Researcher: The surface this binder covers is a stretch of beta strands on bL21, a large ribosomal subunit protein from Treponema. The binder is a helical miniprotein of 69 residues.

The target sequence is: MYALIEYKGKQYKVERGSSIVVDNISEVAPGGCIDVREVLMIGGEGLTRIGSPYLEGVGVRAVVGECFRSRKITVYKYKSKKDYHRTIGHRQWYTRLTVSDILGV

The starting binder is: DEEEEIERLFELILDLIEAIQEGEEGASGPEVREKAREVQRQLRRQPPDSEALQVLKRILRKLKRRIED

Structure prediction before any mutation:
Amino acid sequence: MYALIEYKGKQYKVERGSSIVVDNISEVAPGGCIDVREVLMIGGEGLTRIGSPYLEGVGVRAVVGECFRSRKITVYKYKSKKDYHRTIGHRQWYTRLTVSDILGV
Amino acid sequence: DEEEEIERLFELILDLIEAIQEGEEGASGPEVREKAREVQRQLRRQPPDSEALQVLKRILRKLKRRIED
């Protein structure tokens, strides 16, 4: 069973016990918990629910991990702004979220 | 029938999202872009006659912006 969530404008495929990498979360300390209520879809074996745009009564609970900086940078990040930013990466702070449960399913 | 097509397109969207998540951890951008074009072609071939299909099309548009970023 999978959930499609939206967090800070981005979409993620999650399932119980999986982890995702999101932009840095400054308001929750590592070890803290968040609940994501923006669940777009639930899918999996014999179950398909699609929200309009979000499903009601469904949520994803995740544990906030420690922040880290990524060294991998996609060259496509500067394409919509100016082309002279070829491969100059900026090192962004990211947070790993570990999905503890998918609620309301 | 229509529900079966929506479920199939949903699976395509999930595959694309998974590829994007892997790309942010180190996968190649060209493969992700090609998969996004495939999903777009599949969605555009469908008549725009259901709310679910419109939701899937909106999600794909958001994903394409994410790939560009």

How do they meet?

Modeller: The binder's first and third helices lie against the strands. All structures and binding effects here are computed predictions, not experimental measurements.

Researcher: In the first round, would R58L and E68W be expected to raise or lower binding?

Modeller: Neither; predicted binding stays about the same. On helix 3, L58 rests against target P53, which arginine only grazed, while position 68 stays off the target. Binder E24 also gains a salt bridge to target K10, but the starting design remains the running best.

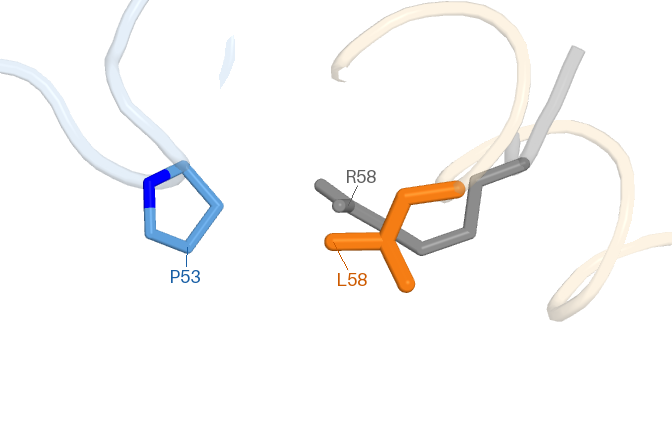
R58L beside target P53, with the old side chain gray, the new one orange and target residues blue. Dashes in these pictures mark polar contacts in a single prediction; the description keeps to bonds found in a majority of the models.

Researcher: How would E24L and D69A change the interaction?

Modeller: They likely wouldn't change it. Neither position 24 on helix 1 nor position 69 at the chain's end holds a lasting contact before or after, so the starting design stays.

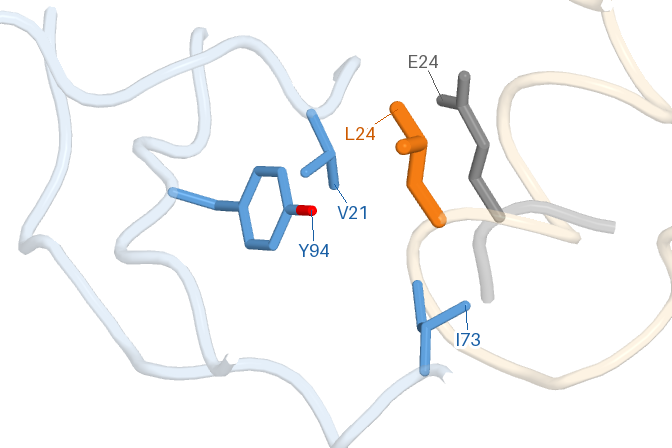
E24L with target V21, I73 and Y94.

Researcher: Would I6L, L14M and R66Y hurt how the binder sticks?

Modeller: Yes, they're predicted to hurt, and are dropped. Originally, binder I6 brushes target I50, L14 leans on target K13, and R66 lies against target K10 while hydrogen bonding to the backbone of target Q11. The variant can't be placed reliably, so its contacts can't identify the cause.

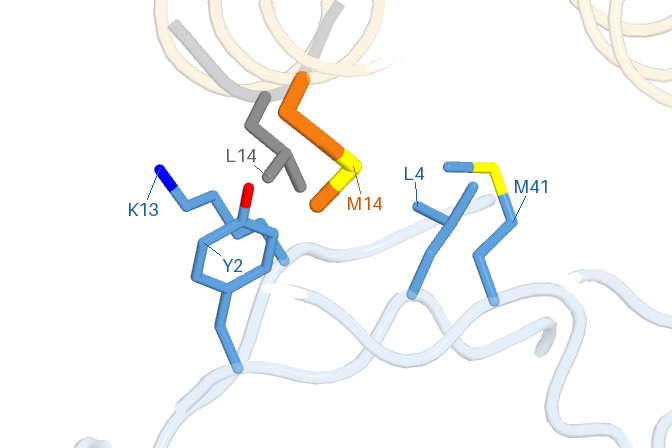
L14M with target Y2, L4, K13 and M41.

Researcher: Would L14S with L56K raise or lower binding?

Modeller: Lower it, according to the prediction, so neither is kept. Binder L14 and L56 originally meet target K13 and M41, respectively. Making both polar may cost hydrophobic contact, but this variant's placement is also uncertain.

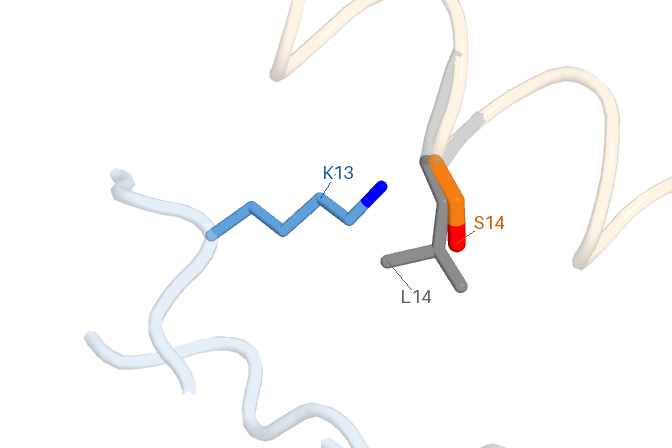
L14S with target K13, the variant laid onto the earlier design's pose.

Researcher: What would E7R and L14A do to the interaction?

Modeller: They're predicted to strengthen it, giving a new running best. Position 7 keeps its contact with target T48, while A14 sits against target Y2 and L4 instead of K13. The binder shifts: its F10 trades target I42 and G43 for I50, its V55 leaves I50, and its E24 reaches target I73. Small, helix-friendly alanine may let helix 1 settle better, though the two edits can't be separated.

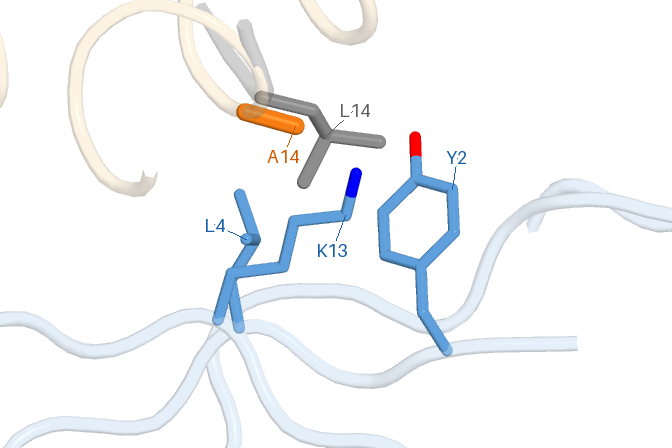
L14A with target Y2, L4 and K13.

Researcher: Would adding F10V, I13V and E18L hurt?

Modeller: No, they're predicted to help, and all three carry forward. V10 covers target M41 and I50 as phenylalanine did, V13 loses a faint touch on target L4, and L18 stays against target K13 without glutamate's salt bridge. Binder R7, A14 and V55 gain target G46, K13 and I50, respectively, while E24 leaves target I73. Less bulk on helix 1 may improve the fit.

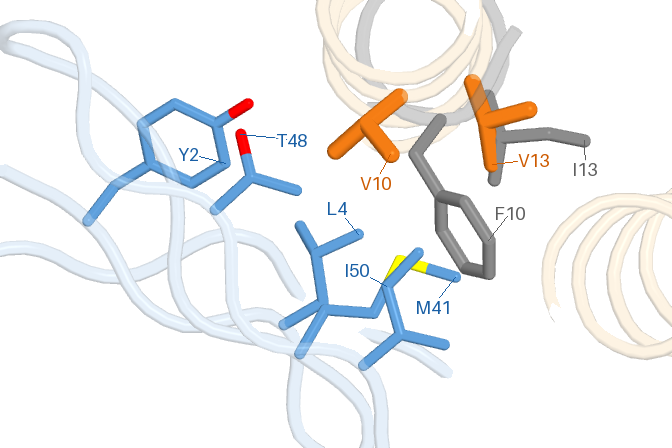
F10V and I13V with target Y2, L4, M41, T48 and I50.

Researcher: Relative to the running best, would E24A and R66L raise or lower binding?

Modeller: Lower it, the prediction says, so both are dropped. Position 24 gives up only glancing contacts with target K10 and V21. On helix 3, L66 merely skims target Q11 and Y76. Its side chain can't make arginine's hydrogen bond to the Q11 backbone, which seems the likelier cost.

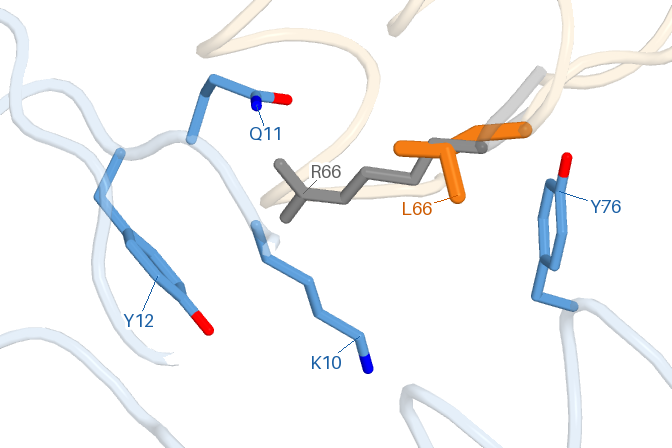
R66L with target K10, Q11, Y12 and Y76.

Researcher: How would E25S and R66K change the interaction?

Modeller: They're expected to weaken it, and aren't kept. Position 25 is off the target either way. K66 keeps the positive charge but loses the hydrogen bond, only brushing target G9, K10 and Q11. That suggests arginine's reach and broad hydrogen-bonding tip matter beyond its charge.

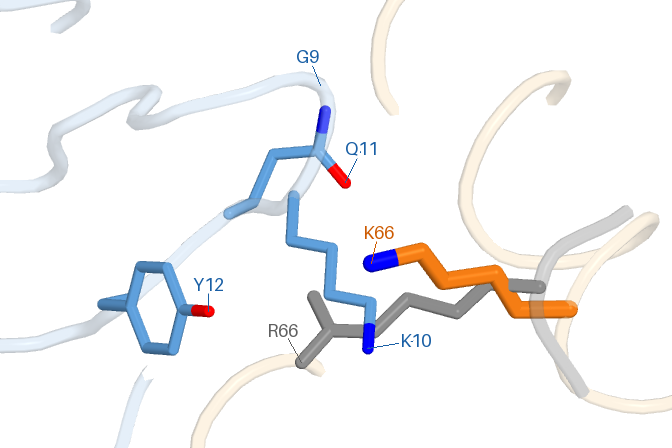
R66K with target G9, K10, Q11 and Y12.

Researcher: Would I17V and E25L hurt binding?

Modeller: No, predicted binding improves, and this becomes the running best. V17 keeps isoleucine's contacts with target L4, Q11, Y12 and K13. L25 reaches target V21 and Y94, where glutamate had no hold, while binder R7 leaves target G46. The added hydrophobic contact is a plausible cause, though the smaller V17 may contribute.

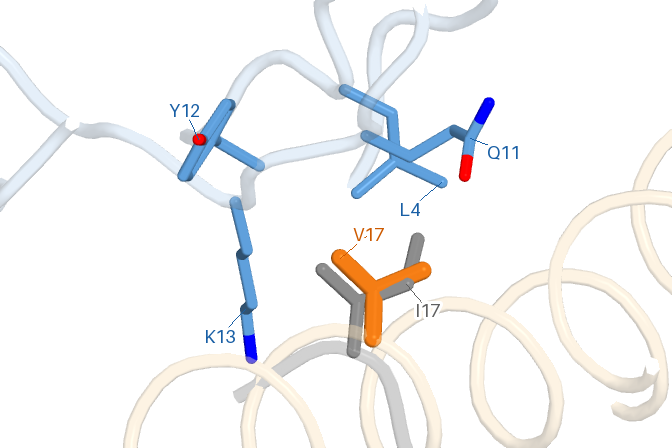
I17V with target L4, Q11, Y12 and K13.

Researcher: Would V17W, A52Y and R66H raise or lower binding?

Modeller: Lower it sharply in the prediction, so all are discarded. In the running best, V17 nestles against the strands, A52 grazes target I50, and R66 bonds to target Q11. Large rings could crowd the interface, and histidine lacks arginine's reach, but there is no trustworthy arrangement to check this against.

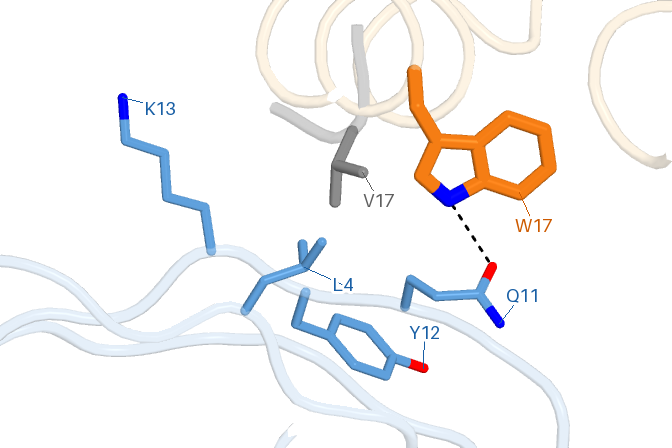
V17W with target L4, Q11, Y12 and K13.

Researcher: How would V32P and V55S affect the interaction?

Modeller: They would strengthen it, as modelled, and both join the running best. On helix 3, S55 replaces valine's contact with target I50 with a hydrogen bond to the backbone of target G51, in a loop. Binder L56 picks up I50, while A14 loses target L4 and D15 loses a salt bridge to target K13. A small hydroxyl seems to suit that loop. Position 32 on helix 2 stays clear of the target, though proline could act indirectly.

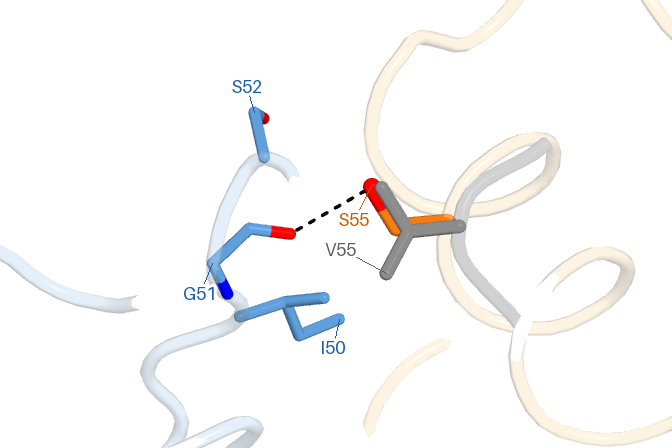
V55S with target I50, G51 and S52.

Researcher: Would I59R and R66Q hurt how it sticks?

Modeller: Yes, they're predicted to hurt badly, and are rejected. Binder I59 sits on target L40 and M41, a hydrophobic patch that probably suits a charge poorly. The variant lies differently, with neither R59 nor Q66 engaging the target.

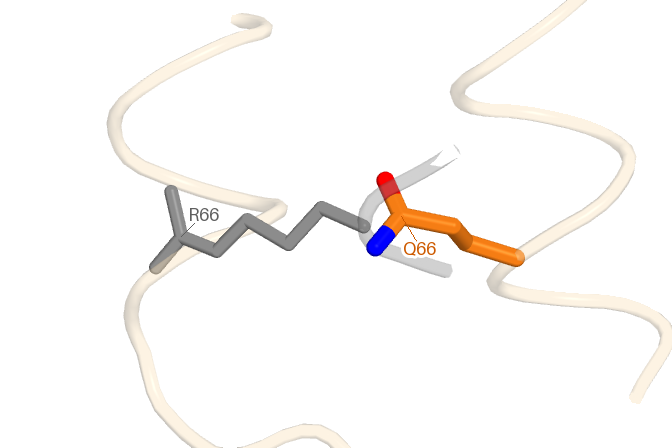
R66Q, with the old binder laid onto the new pose and no target residue near enough to draw.

Researcher: Would R66Q paired with L9I raise or lower binding?

Modeller: It's expected to lower it, so the running best stands. Position 9 stays out of the interface. Q66 hydrogen bonds to the backbone of target G9 instead of Q11, and binder I59 loses target L40. The substitute bond apparently doesn't make up for arginine's contacts.

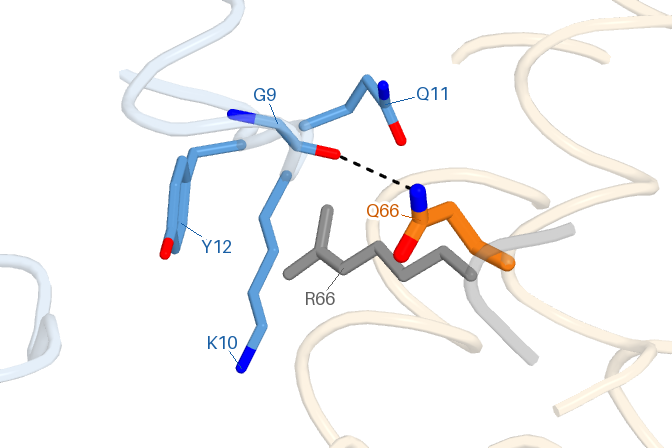
R66Q with target G9, K10, Q11 and Y12.

Researcher: How would D1S and I59R change the interaction?

Modeller: They're predicted to weaken it greatly, and are dropped. The binder is repositioned, and R59 holds neither target L40 nor M41. Position 1 has no regular partner before or after, which points toward I59R as the cause.

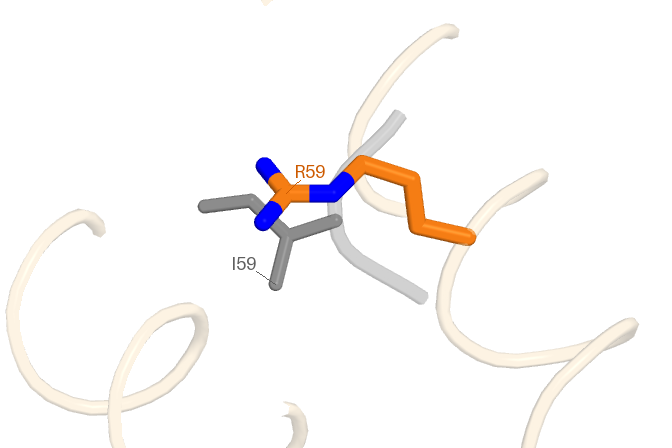
I59R, with the old binder overlaid on the new pose and no target residue close enough to show.

Researcher: Would K62N and R66Q hurt?

Modeller: Yes, the predicted loss is large, and neither is kept. N62 loses lysine's salt bridge to target E6, Q66 only skims target K10 and Q11, and binder I59 slips off target L40. Binder A14 regains target L4 and E24 pairs with target K10, without compensating. The loss exceeds that of the round with L9I and R66Q, suggesting that the bridge to E6 matters.

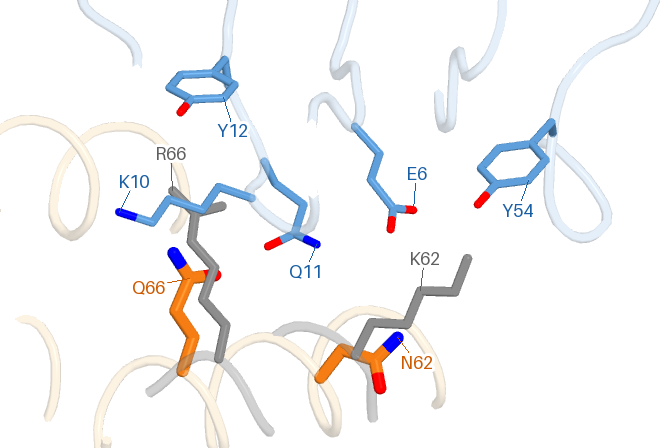
R66Q and K62N with target E6, K10, Q11, Y12 and Y54.

Researcher: Would E4A and I59R raise or lower binding?

Modeller: Lower it greatly, by the prediction, so they're set aside. Binder position 4 is off the target in both designs, while R59 again leaves target L40 and M41 as the binder moves. That supports a need for a hydrophobic side chain at 59.

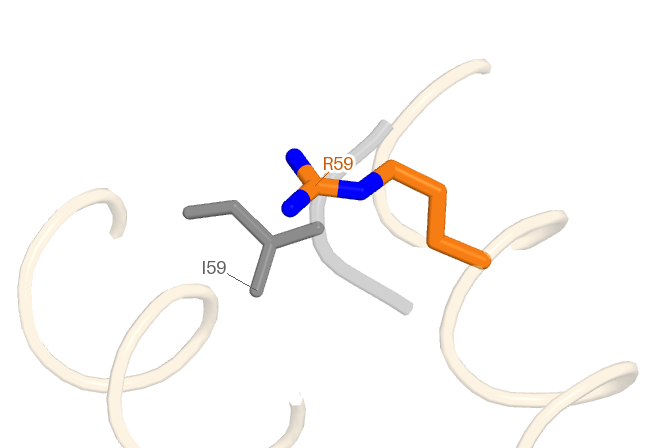
I59R, with the old binder superimposed on the new pose and no target residue within drawing range.

Researcher: How would I59R, K62N and R66Q together change the interaction?

Modeller: They're expected to weaken it severely, and aren't kept. The binder sits differently, and all three positions disengage. Helix 3 loses its hydrophobic contact with target L40 and M41, its salt bridge to target E6 and its hydrogen bond to target Q11.

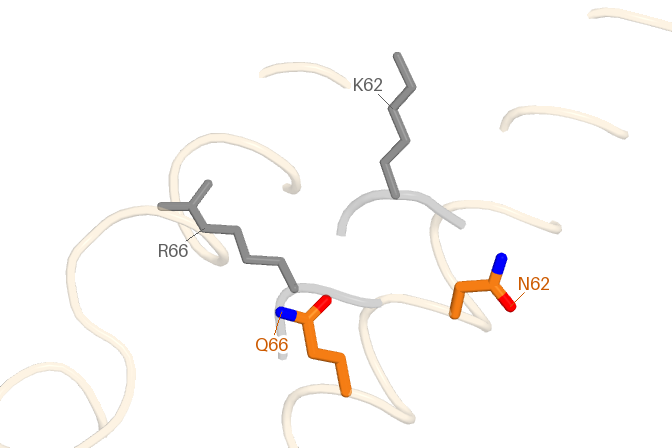
R66Q and K62N, with the old binder laid onto the new pose and no target residue near enough to draw.

Researcher: Which design is best overall?

Modeller: The one carrying E7R, F10V, I13V, L14A, I17V, E18L, E25L, V32P and V55S. It is predicted to be far better than the start, with a confidently modelled interface.

Its sequence is: DEEEEIRRLVELVADLVLAIQEGELGASGPEPREKAREVQRQLRRQPPDSEALQSLKRILRKLKRRIED

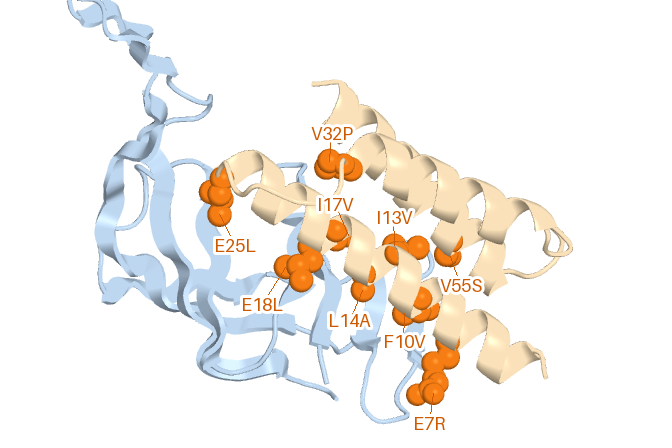
The final complex, with the target pale blue, the binder pale orange and side chains that differ from the start as orange spheres.

Researcher: What does this target want from a binder?

Modeller: On helix 3, the predictions favor hydrophobic I59 over target L40 and M41, positive K62 opposite target E6, and arginine at 66 bonding to the backbone of target Q11. Around them, binder S55 bonds to the backbone of target G51, L56 covers target I50, and L63 meets target Q11.

On helix 1, they favor compact nonpolar side chains, though these arrived in combinations: V10 and V13 at target M41, A14 at target Y2 and K13, and V17 at target L4, Q11 and Y12. Binder L25 extends the contact to target V21, while E11 hydrogen bonds to target Y2 and Q21 to the backbone of target K13.

The predictions argue most clearly against arginine at 59. Less cleanly, because other interface edits came along, they disfavor losing the charge at 62, large rings at 17 and 52, and polar residues at 14 and 56 together. Every variant replacing R66, even with lysine, is predicted to fare worse.